# Minibinder variants against a Hyphomicrobium response regulator

The target is a response regulator from Hyphomicrobium, possibly a single domain of it.

Target sequence: MTIPELSNLAPGSPAATILVVEDEPLLRFTLAMELNQAGLRVREAASVDEAETVLAAGARIDLIVTDIELAGSRSGLELAQAVRSLHPHIRVIVVSANTPEPDITGIADAFFGKPYDINRLIQRIRDLLGQELQHSAGWRQTPIL

Starting binder sequence: NTALELTFNVKVFDLDGNLIDEQNVIVSSEDTDDNKALAFQRVMRLLARYFPKELARELAKLGIGQSVTFNLPAKIMDRSYELSVKIRRRPAN

Folding the sequences together gives this model.
Amino acid sequence: MTIPELSNLAPGSPAATILVVEDEPLLRFTLAMELNQAGLRVREAASVDEAETVLAAGARIDLIVTDIELAGSRSGLELAQAVRSLHPHIRVIVVSANTPEPDITGIADAFFGKPYDINRLIQRIRDLLGQELQHSAGWRQTPIL
Amino acid sequence: NTALELTFNVKVFDLDGNLIDEQNVIVSSEDTDDNKALAFQRVMRLLARYFPKELARELAKLGIGQSVTFNLPAKIMDRSYELSVKIRRRPAN
Repeated sequence: MTIPELSNLAPGSPAATILVVEDEPLLRFTLAMELNQAGLRVREAASVDEAETVLAAGARIDLIVTDIELAGSRSGLELAQAVRSLHPHIRVIVVSANTPEPDITGIADAFFGKPYDINRLIQRIRDLLGQELQHSAGWRQTPIL
Repeated sequence: NTALELTFNVKVFDLDGNLIDEQNVIVSSEDTDDNKALAFQRVMRLLARYFPKELARELAKLGIGQSVTFNLPAKIMDRSYELSVKIRRRPAN
């Protein structure tokens, strides 16, 4: 198999799927649109309950981006804790407008405070998934070839 | 001295073409709430991407109390979206 030319520039992988969990429709849709344009597959949930339904349906989810403040009885931190326990391979980024920042140790892989730069979020997603996918795929560096 | 007010309407359709959700949200260039400020920034970024010449042209001629509307479809996995963004110029608060 030939290593794709500069495919190291490609975000995530053709199979990378992000679950966006956000109760504000404008934020949810615009984030999904930005991630989709970055070459990521995107599923959406408006609540912890919806996110758990997506996960229970067996959808391939590589990374979750969840707002901490969600409508309903459970927060995005509670979702992140449940995911860490039940799906430890799924990476989790949490997002919040709250100050002070929450302690995400052992719960999530990254935190972004609102308002955040979408390009920095996308780069963090690529870093979290690219390193893991790169090791799993066994590919070689293009410039050496 | 002026502000831009965005009225965002989104309709969400399933694979069979059924309307399964519709949302309407208003944000402005003056909003200081972190969610609203982020939403304003993202919508303007999307409009600039899809309508680069048109957005600049329409904003340059948009007077106080006037509006312009941009419509864009999107498809993300198993859902189709129809977005309408109305931009209205108003006096600053």

All structures and binding effects described here are computed predictions, not measurements.

## Trial 1: V25I, R49M and Y81F

The starting binder is our first incumbent, the best design so far. Its V25 (strand 2) contacts target L26, R49 (helix 1) hydrogen-bonds to target Q37, and Y81 (strand 4) touches target F29 and hydrogen-bonds to target E44. Swapping in V25I, R49M and Y81F is predicted to weaken binding, so the incumbent stays.

I25 also reaches target P25, but both hydrogen bonds disappear. Their loss may outweigh the added packing, though no replacement is tested alone.

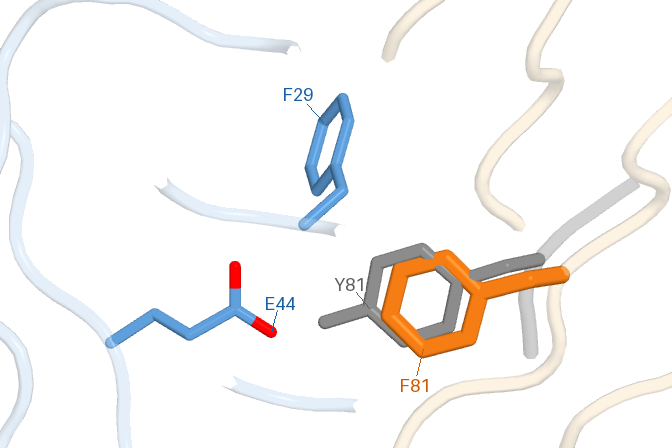
Y81F beside target F29 and E44, with the old side chain gray, the new one orange and target residues blue. In every panel, a dashed line is a polar contact in that particular model; the text counts only contacts that most of the models share.

## Trial 2: L46V and A74P

Binder L46 (helix 1) rests against target T30 and M33, and binder A74 (strand 3) against target F29 and M33. In the prediction, L46V with A74P leaves the binder holding far less tightly, and both are dropped.

V46 keeps its partners and adds target E34, while P74 loses steady contact. Proline lacks a backbone NH and may distort the strand, although the valine could share the blame.

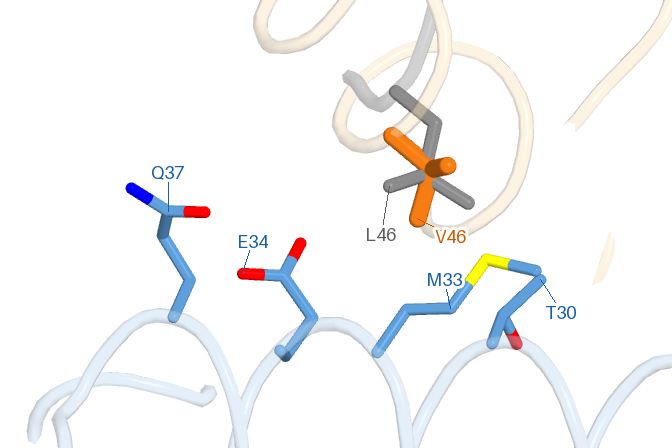
L46V beside target T30, M33, E34 and Q37.

## Trial 3: V10L and D21E

Binder V10 (strand 1) has no lasting target contact, and D21 (strand 2) only grazes target R28. What V10L and D21E do, basically, is boost predicted binding, and this design becomes the incumbent.

L10 reaches target P25, L26 and F29, while E21 meets target P25 and forms a salt bridge with target R28. Each side chain is one carbon longer, plausibly enough to close a gap, but their contributions cannot be separated.

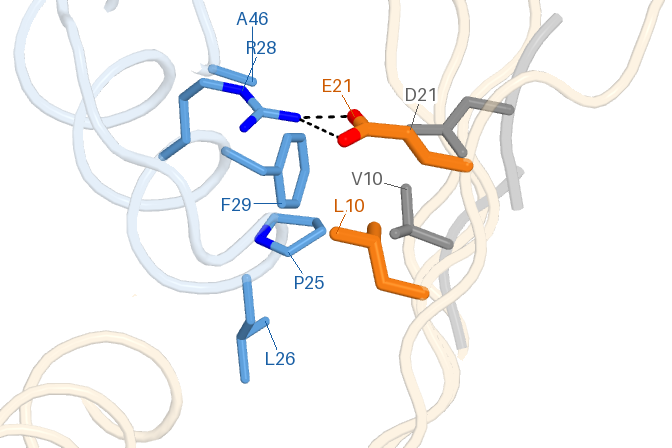
V10L and D21E beside target P25, L26, R28 and F29.

## Trial 4: Y81V

Binder Y81 lies against target F29 and hydrogen-bonds to target E44. Swapping in Y81V is expected to make a far weaker binder, so tyrosine stays.

Valine still touches target F29 but cannot make the hydrogen bond, and binder L10 and V43 lose target L26. Tyrosine's broad ring and polar tip probably both matter.

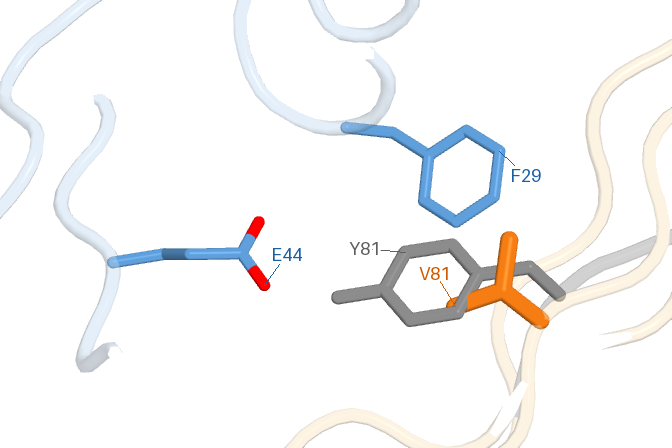
Y81V beside target F29 and E44.

## Trial 5: E21R and V43M

Binder E21 touches target P25 and pairs with target R28, while V43 (helix 1) contacts target L26. As modelled, E21R with V43M leaves the binder attached less tightly, and neither is kept.

R21 finds a salt bridge with target E50 but brings positive charge close to target R28. M43 only brushes target L26 and T30. Repulsion and poorer packing are both plausible causes.

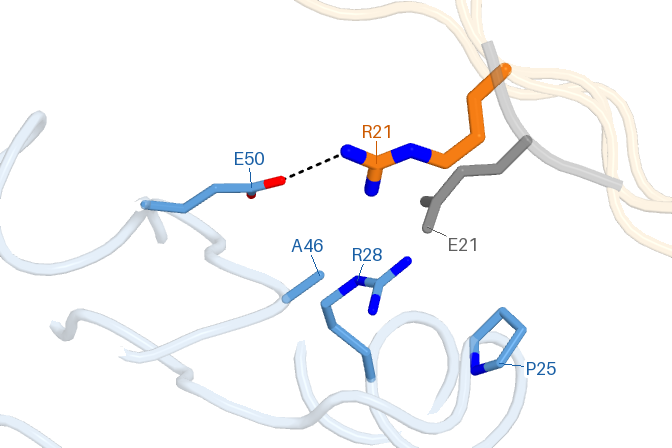
E21R beside target P25, R28, A46 and E50.

## Trial 6: E21R, R49P and F70Y

Binder E21 pairs with target R28, R49 pairs with target E34 and touches target Q37, and F70 (strand 3) contacts target M1. Together, E21R, R49P and F70Y sharply reduce predicted binding, so the incumbent stands.

The binder shifts on the target. R21 again sits near target R28 and E50, while P49 and Y70 make no stable contact. Beyond the charge clash, proline removes a salt bridge and may disrupt helix 1.

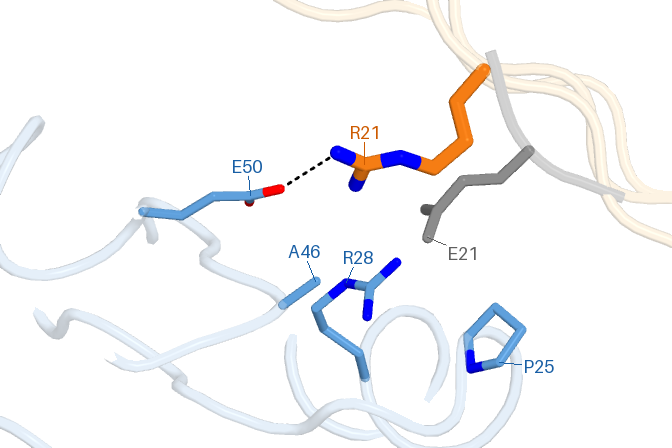
E21R with target P25, R28, A46 and E50.

## Trial 7: P73L

Binder P73 (strand 3) touches target I3 and E5 and shares a backbone hydrogen bond with target L6. Swapping in P73L is predicted to give an about equally good binder, and the incumbent is retained.

Leucine loses target I3 but preserves the other interactions, suggesting that the proline ring contributes little.

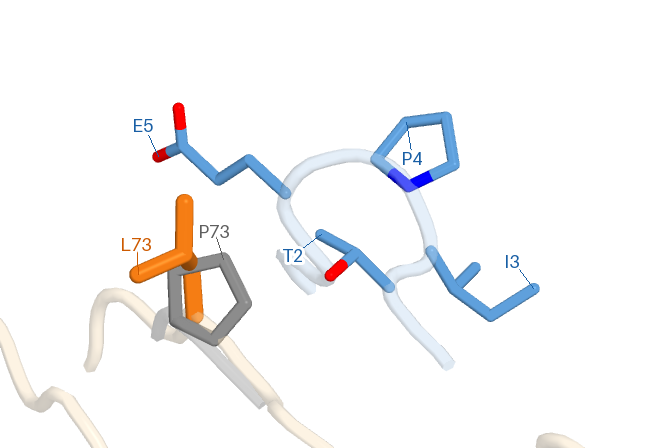
P73L beside target T2, I3, P4 and E5.

## Trial 8: R79V and Y81F

Binder R79 (strand 4) lies near the like-charged target R28 and forms a salt bridge with target E44, which also hydrogen-bonds to binder Y81. R79V with Y81F is expected to leave binding looser, and both are dropped.

F81 keeps target F29, but both links to target E44 vanish. Engaging this carboxylate appears to be worth more than relieving the repulsion.

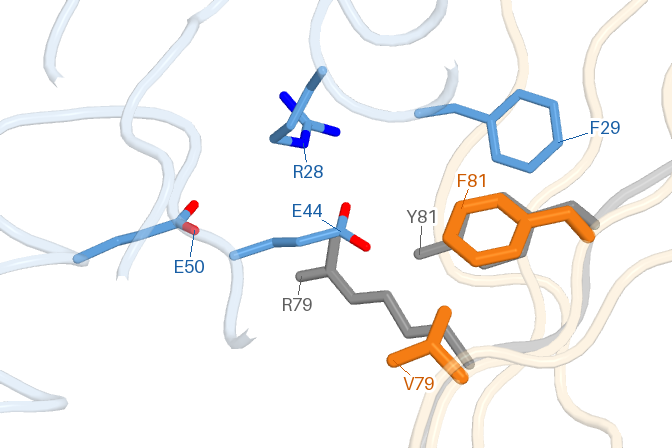
Y81F and R79V beside target R28, F29, E44 and E50.

## Trial 9: I76V

Binder I76 (strand 3) sits against target F29, A32 and M33. What I76V does, basically, is leave predicted binding about as it was, so isoleucine stays.

Valine touches target M33 and N36, and binder D78 gains a salt bridge with target R43. Such gains may offset the lost packing.

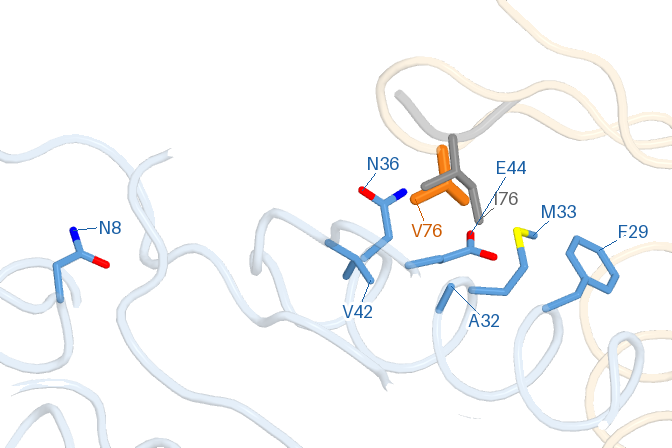
I76V beside target F29, A32, M33 and N36.

## Trial 10: P73G

Binder P73 contacts target I3, E5 and the backbone of L6. Swapping in P73G gives a binder of similar computed strength, and it is not adopted.

Glycine merely skims target T2 and I3, and the backbone hydrogen bond is gone. This contact with the target's N-terminal tail therefore seems dispensable.

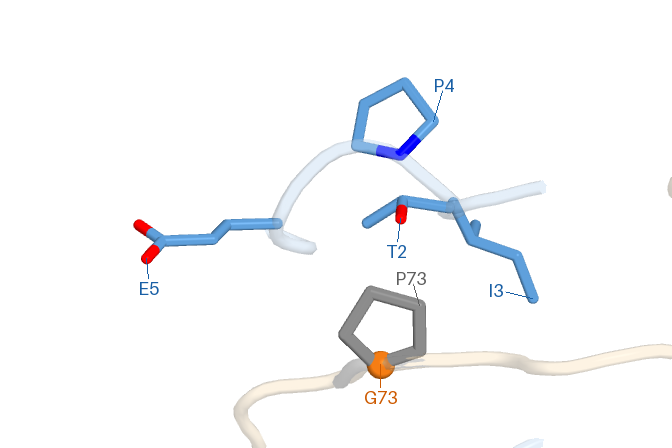
P73G beside target T2, I3, P4 and E5.

## Trial 11: R42M

Binder R42 (helix 1) hydrogen-bonds to the target's T30, Y116 and L27 backbone, and presses against target T30 and L31. In the prediction, R42M leaves the binder holding more tightly, giving a new incumbent.

Methionine gives up those hydrogen bonds and nestles against target T30, E34 and I118. Burying arginine means stripping water from a charge, a cost its bonds may not repay. A flexible, nonpolar side chain apparently suits this partly hydrophobic site better.

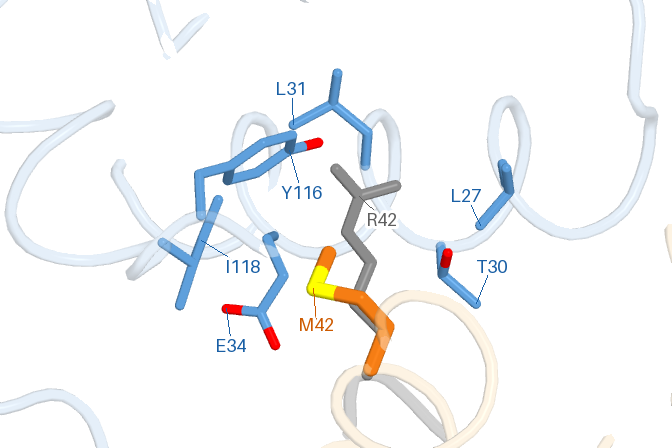
R42M beside target L27, T30, L31, E34, Y116 and I118.

## Trial 12: L38F

Binder L38 (helix 1) fits among target L27, K114, P115 and Y116. What L38F does is reduce predicted binding, so leucine stays.

Phenylalanine keeps the same partners, but binder A37 loses target P115 and binder M42 loses target E34. The larger ring may prop the helix away from the surface.

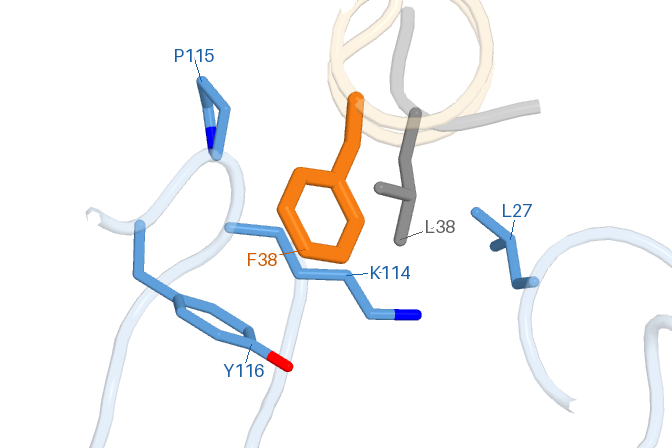
L38F beside target L27, K114, P115 and Y116.

## Trial 13: Q41Y

Binder Q41 (helix 1) scarcely reaches target P115 and Y116. Swapping in Q41Y is predicted to leave the binder about as strong, and the incumbent remains.

Tyrosine leans on target I118 and hydrogen-bonds to its backbone. Meanwhile, binder R45 loses packing against target E34 and its hydrogen bond to target N119, so gains and losses may cancel.

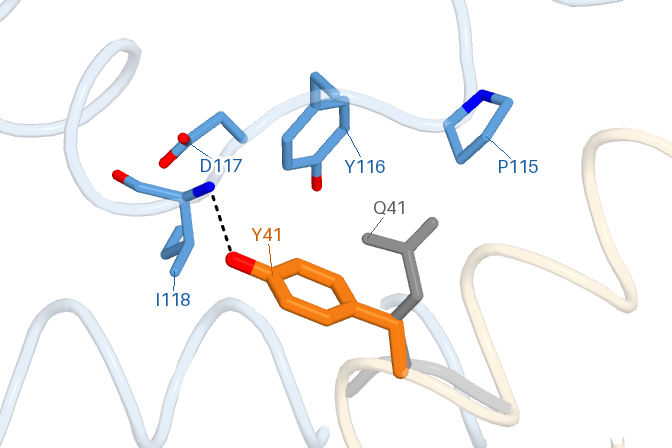
Q41Y beside target P115, Y116, D117 and I118.

## Trial 14: F8Y, Q23H and L83Y

Binder F8 (strand 1) touches target L26, and L83 (strand 4) touches target F29. Binder Q23 (strand 2) contacts target P25 and hydrogen-bonds to the target's E24 and L26 backbone. As modelled, F8Y, Q23H and L83Y leave binding far looser, and all are discarded.

Both tyrosines meet target L26, H23 makes neither hydrogen bond, and binder L10 and D34 lose contacts. Crowding around target L26 and the missing bonds could each contribute.

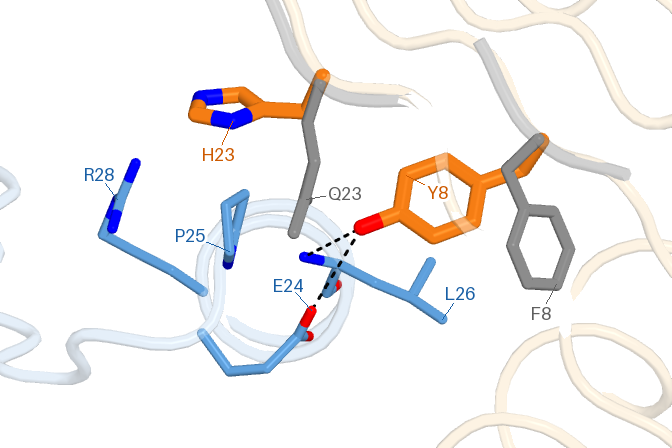
Q23H and F8Y beside target E24, P25, L26 and R28, with the old binder laid onto the new pose.

## Trial 15: F8V, D34G and P73L

Binder F8 touches target L26, and D34 (helix 1) contacts target A97, K114 and P115. Binder P73 has no steady partner in this incumbent. What F8V, D34G and P73L do together is boost predicted binding, and all are carried forward.

V8 retains target L26, G34 only grazes its former partners, and L73 brushes the target's tail. These contacts do not explain the gain. P73L alone made little difference earlier, which hints at the other replacements without singling out either.

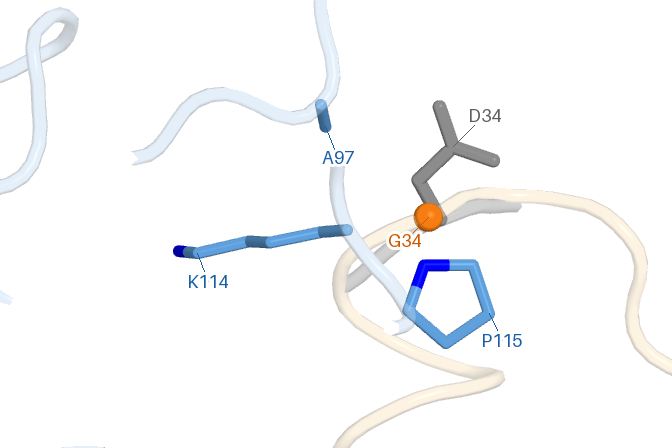
D34G beside target A97, K114 and P115.

## Trial 16: F51M

Binder F51, in a loop, covers target M1, T2 and I3. Swapping in F51M is expected to give a comparable binder, so phenylalanine stays.

Methionine keeps only target M1, while binder L73 gains backbone hydrogen bonds to target M1 and I3. The tail may simply settle into an equivalent arrangement.

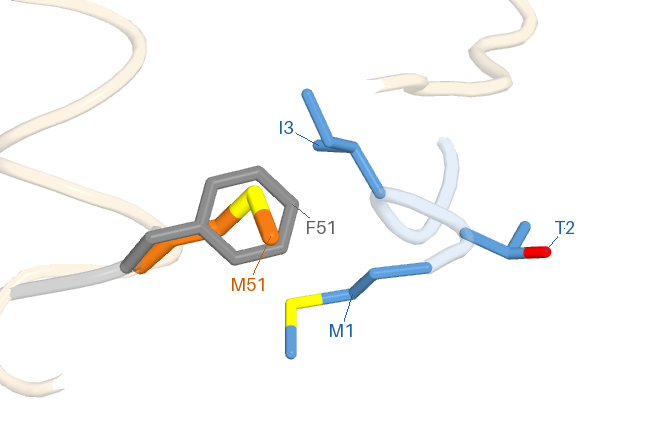
F51M beside target M1, T2 and I3.

## Trial 17: F70Y

Binder F70 rests on target M1. In the prediction, F70Y leaves the binder holding about as tightly, and it is not kept.

Tyrosine loses that contact, while binder L73 picks up target T2. The tail again seems forgiving, suggesting that trial 6 suffered mainly from its other replacements.

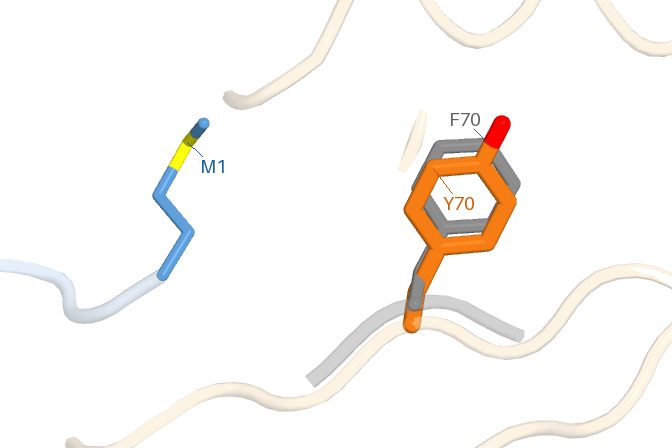
F70Y beside target M1.

## Trial 18: I76L

Binder I76 contacts target F29, A32 and M33. Basically, I76L leaves predicted binding where it was, and the incumbent stands.

Leucine trades target F29 for N36 and keeps the other partners. Like valine, it holds on to target M33, which may be enough here.

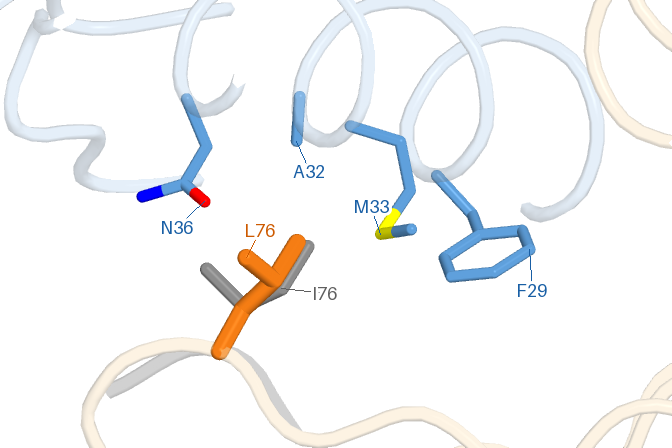
I76L beside target F29, A32, M33 and N36.

## The final design

The best design comes from trial 15 and carries F8V, V10L, D21E, D34G, R42M and P73L. It is predicted to bind far better than the start, with a confidently modelled interface.

Final binder sequence: NTALELTVNLKVFDLDGNLIEEQNVIVSSEDTDGNKALAFQMVMRLLARYFPKELARELAKLGIGQSVTFNLLAKIMDRSYELSVKIRRRPAN

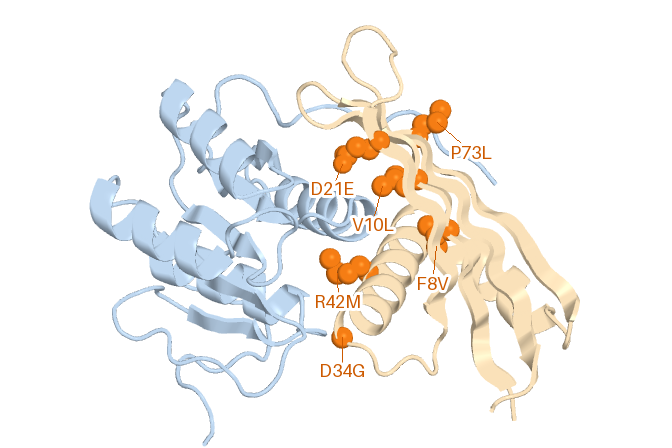
The final complex, with the target pale blue, the binder pale orange and side chains that differ from the start as orange spheres.

## What this target wants from a binder

The predictions favor moderately sized nonpolar side chains on the target's P25, L26 and F29 patch, here binder V8, L10, V43 and L83. Along binder helix 1, they prefer leucine to phenylalanine at 38 and methionine to arginine at 42.

Around that packing, they favor matched polar partners. The clearest case is binder Y81, whose ring meets target F29 and whose hydroxyl reaches target E44. Combined replacements also support binder E21 facing target R28, binder Q23 facing the target L26 backbone, binder R49 facing target E34 and Q37, and binder R79 facing target E44.

Binder positions 41, 51, 70, 73 and 76 tolerate the replacements tried. The predictions argue against giving up the bonds to target E44 and, with less certainty about individual causes, against positive charge at binder position 21, proline at 49 or 74, and tyrosines crowded around target L26.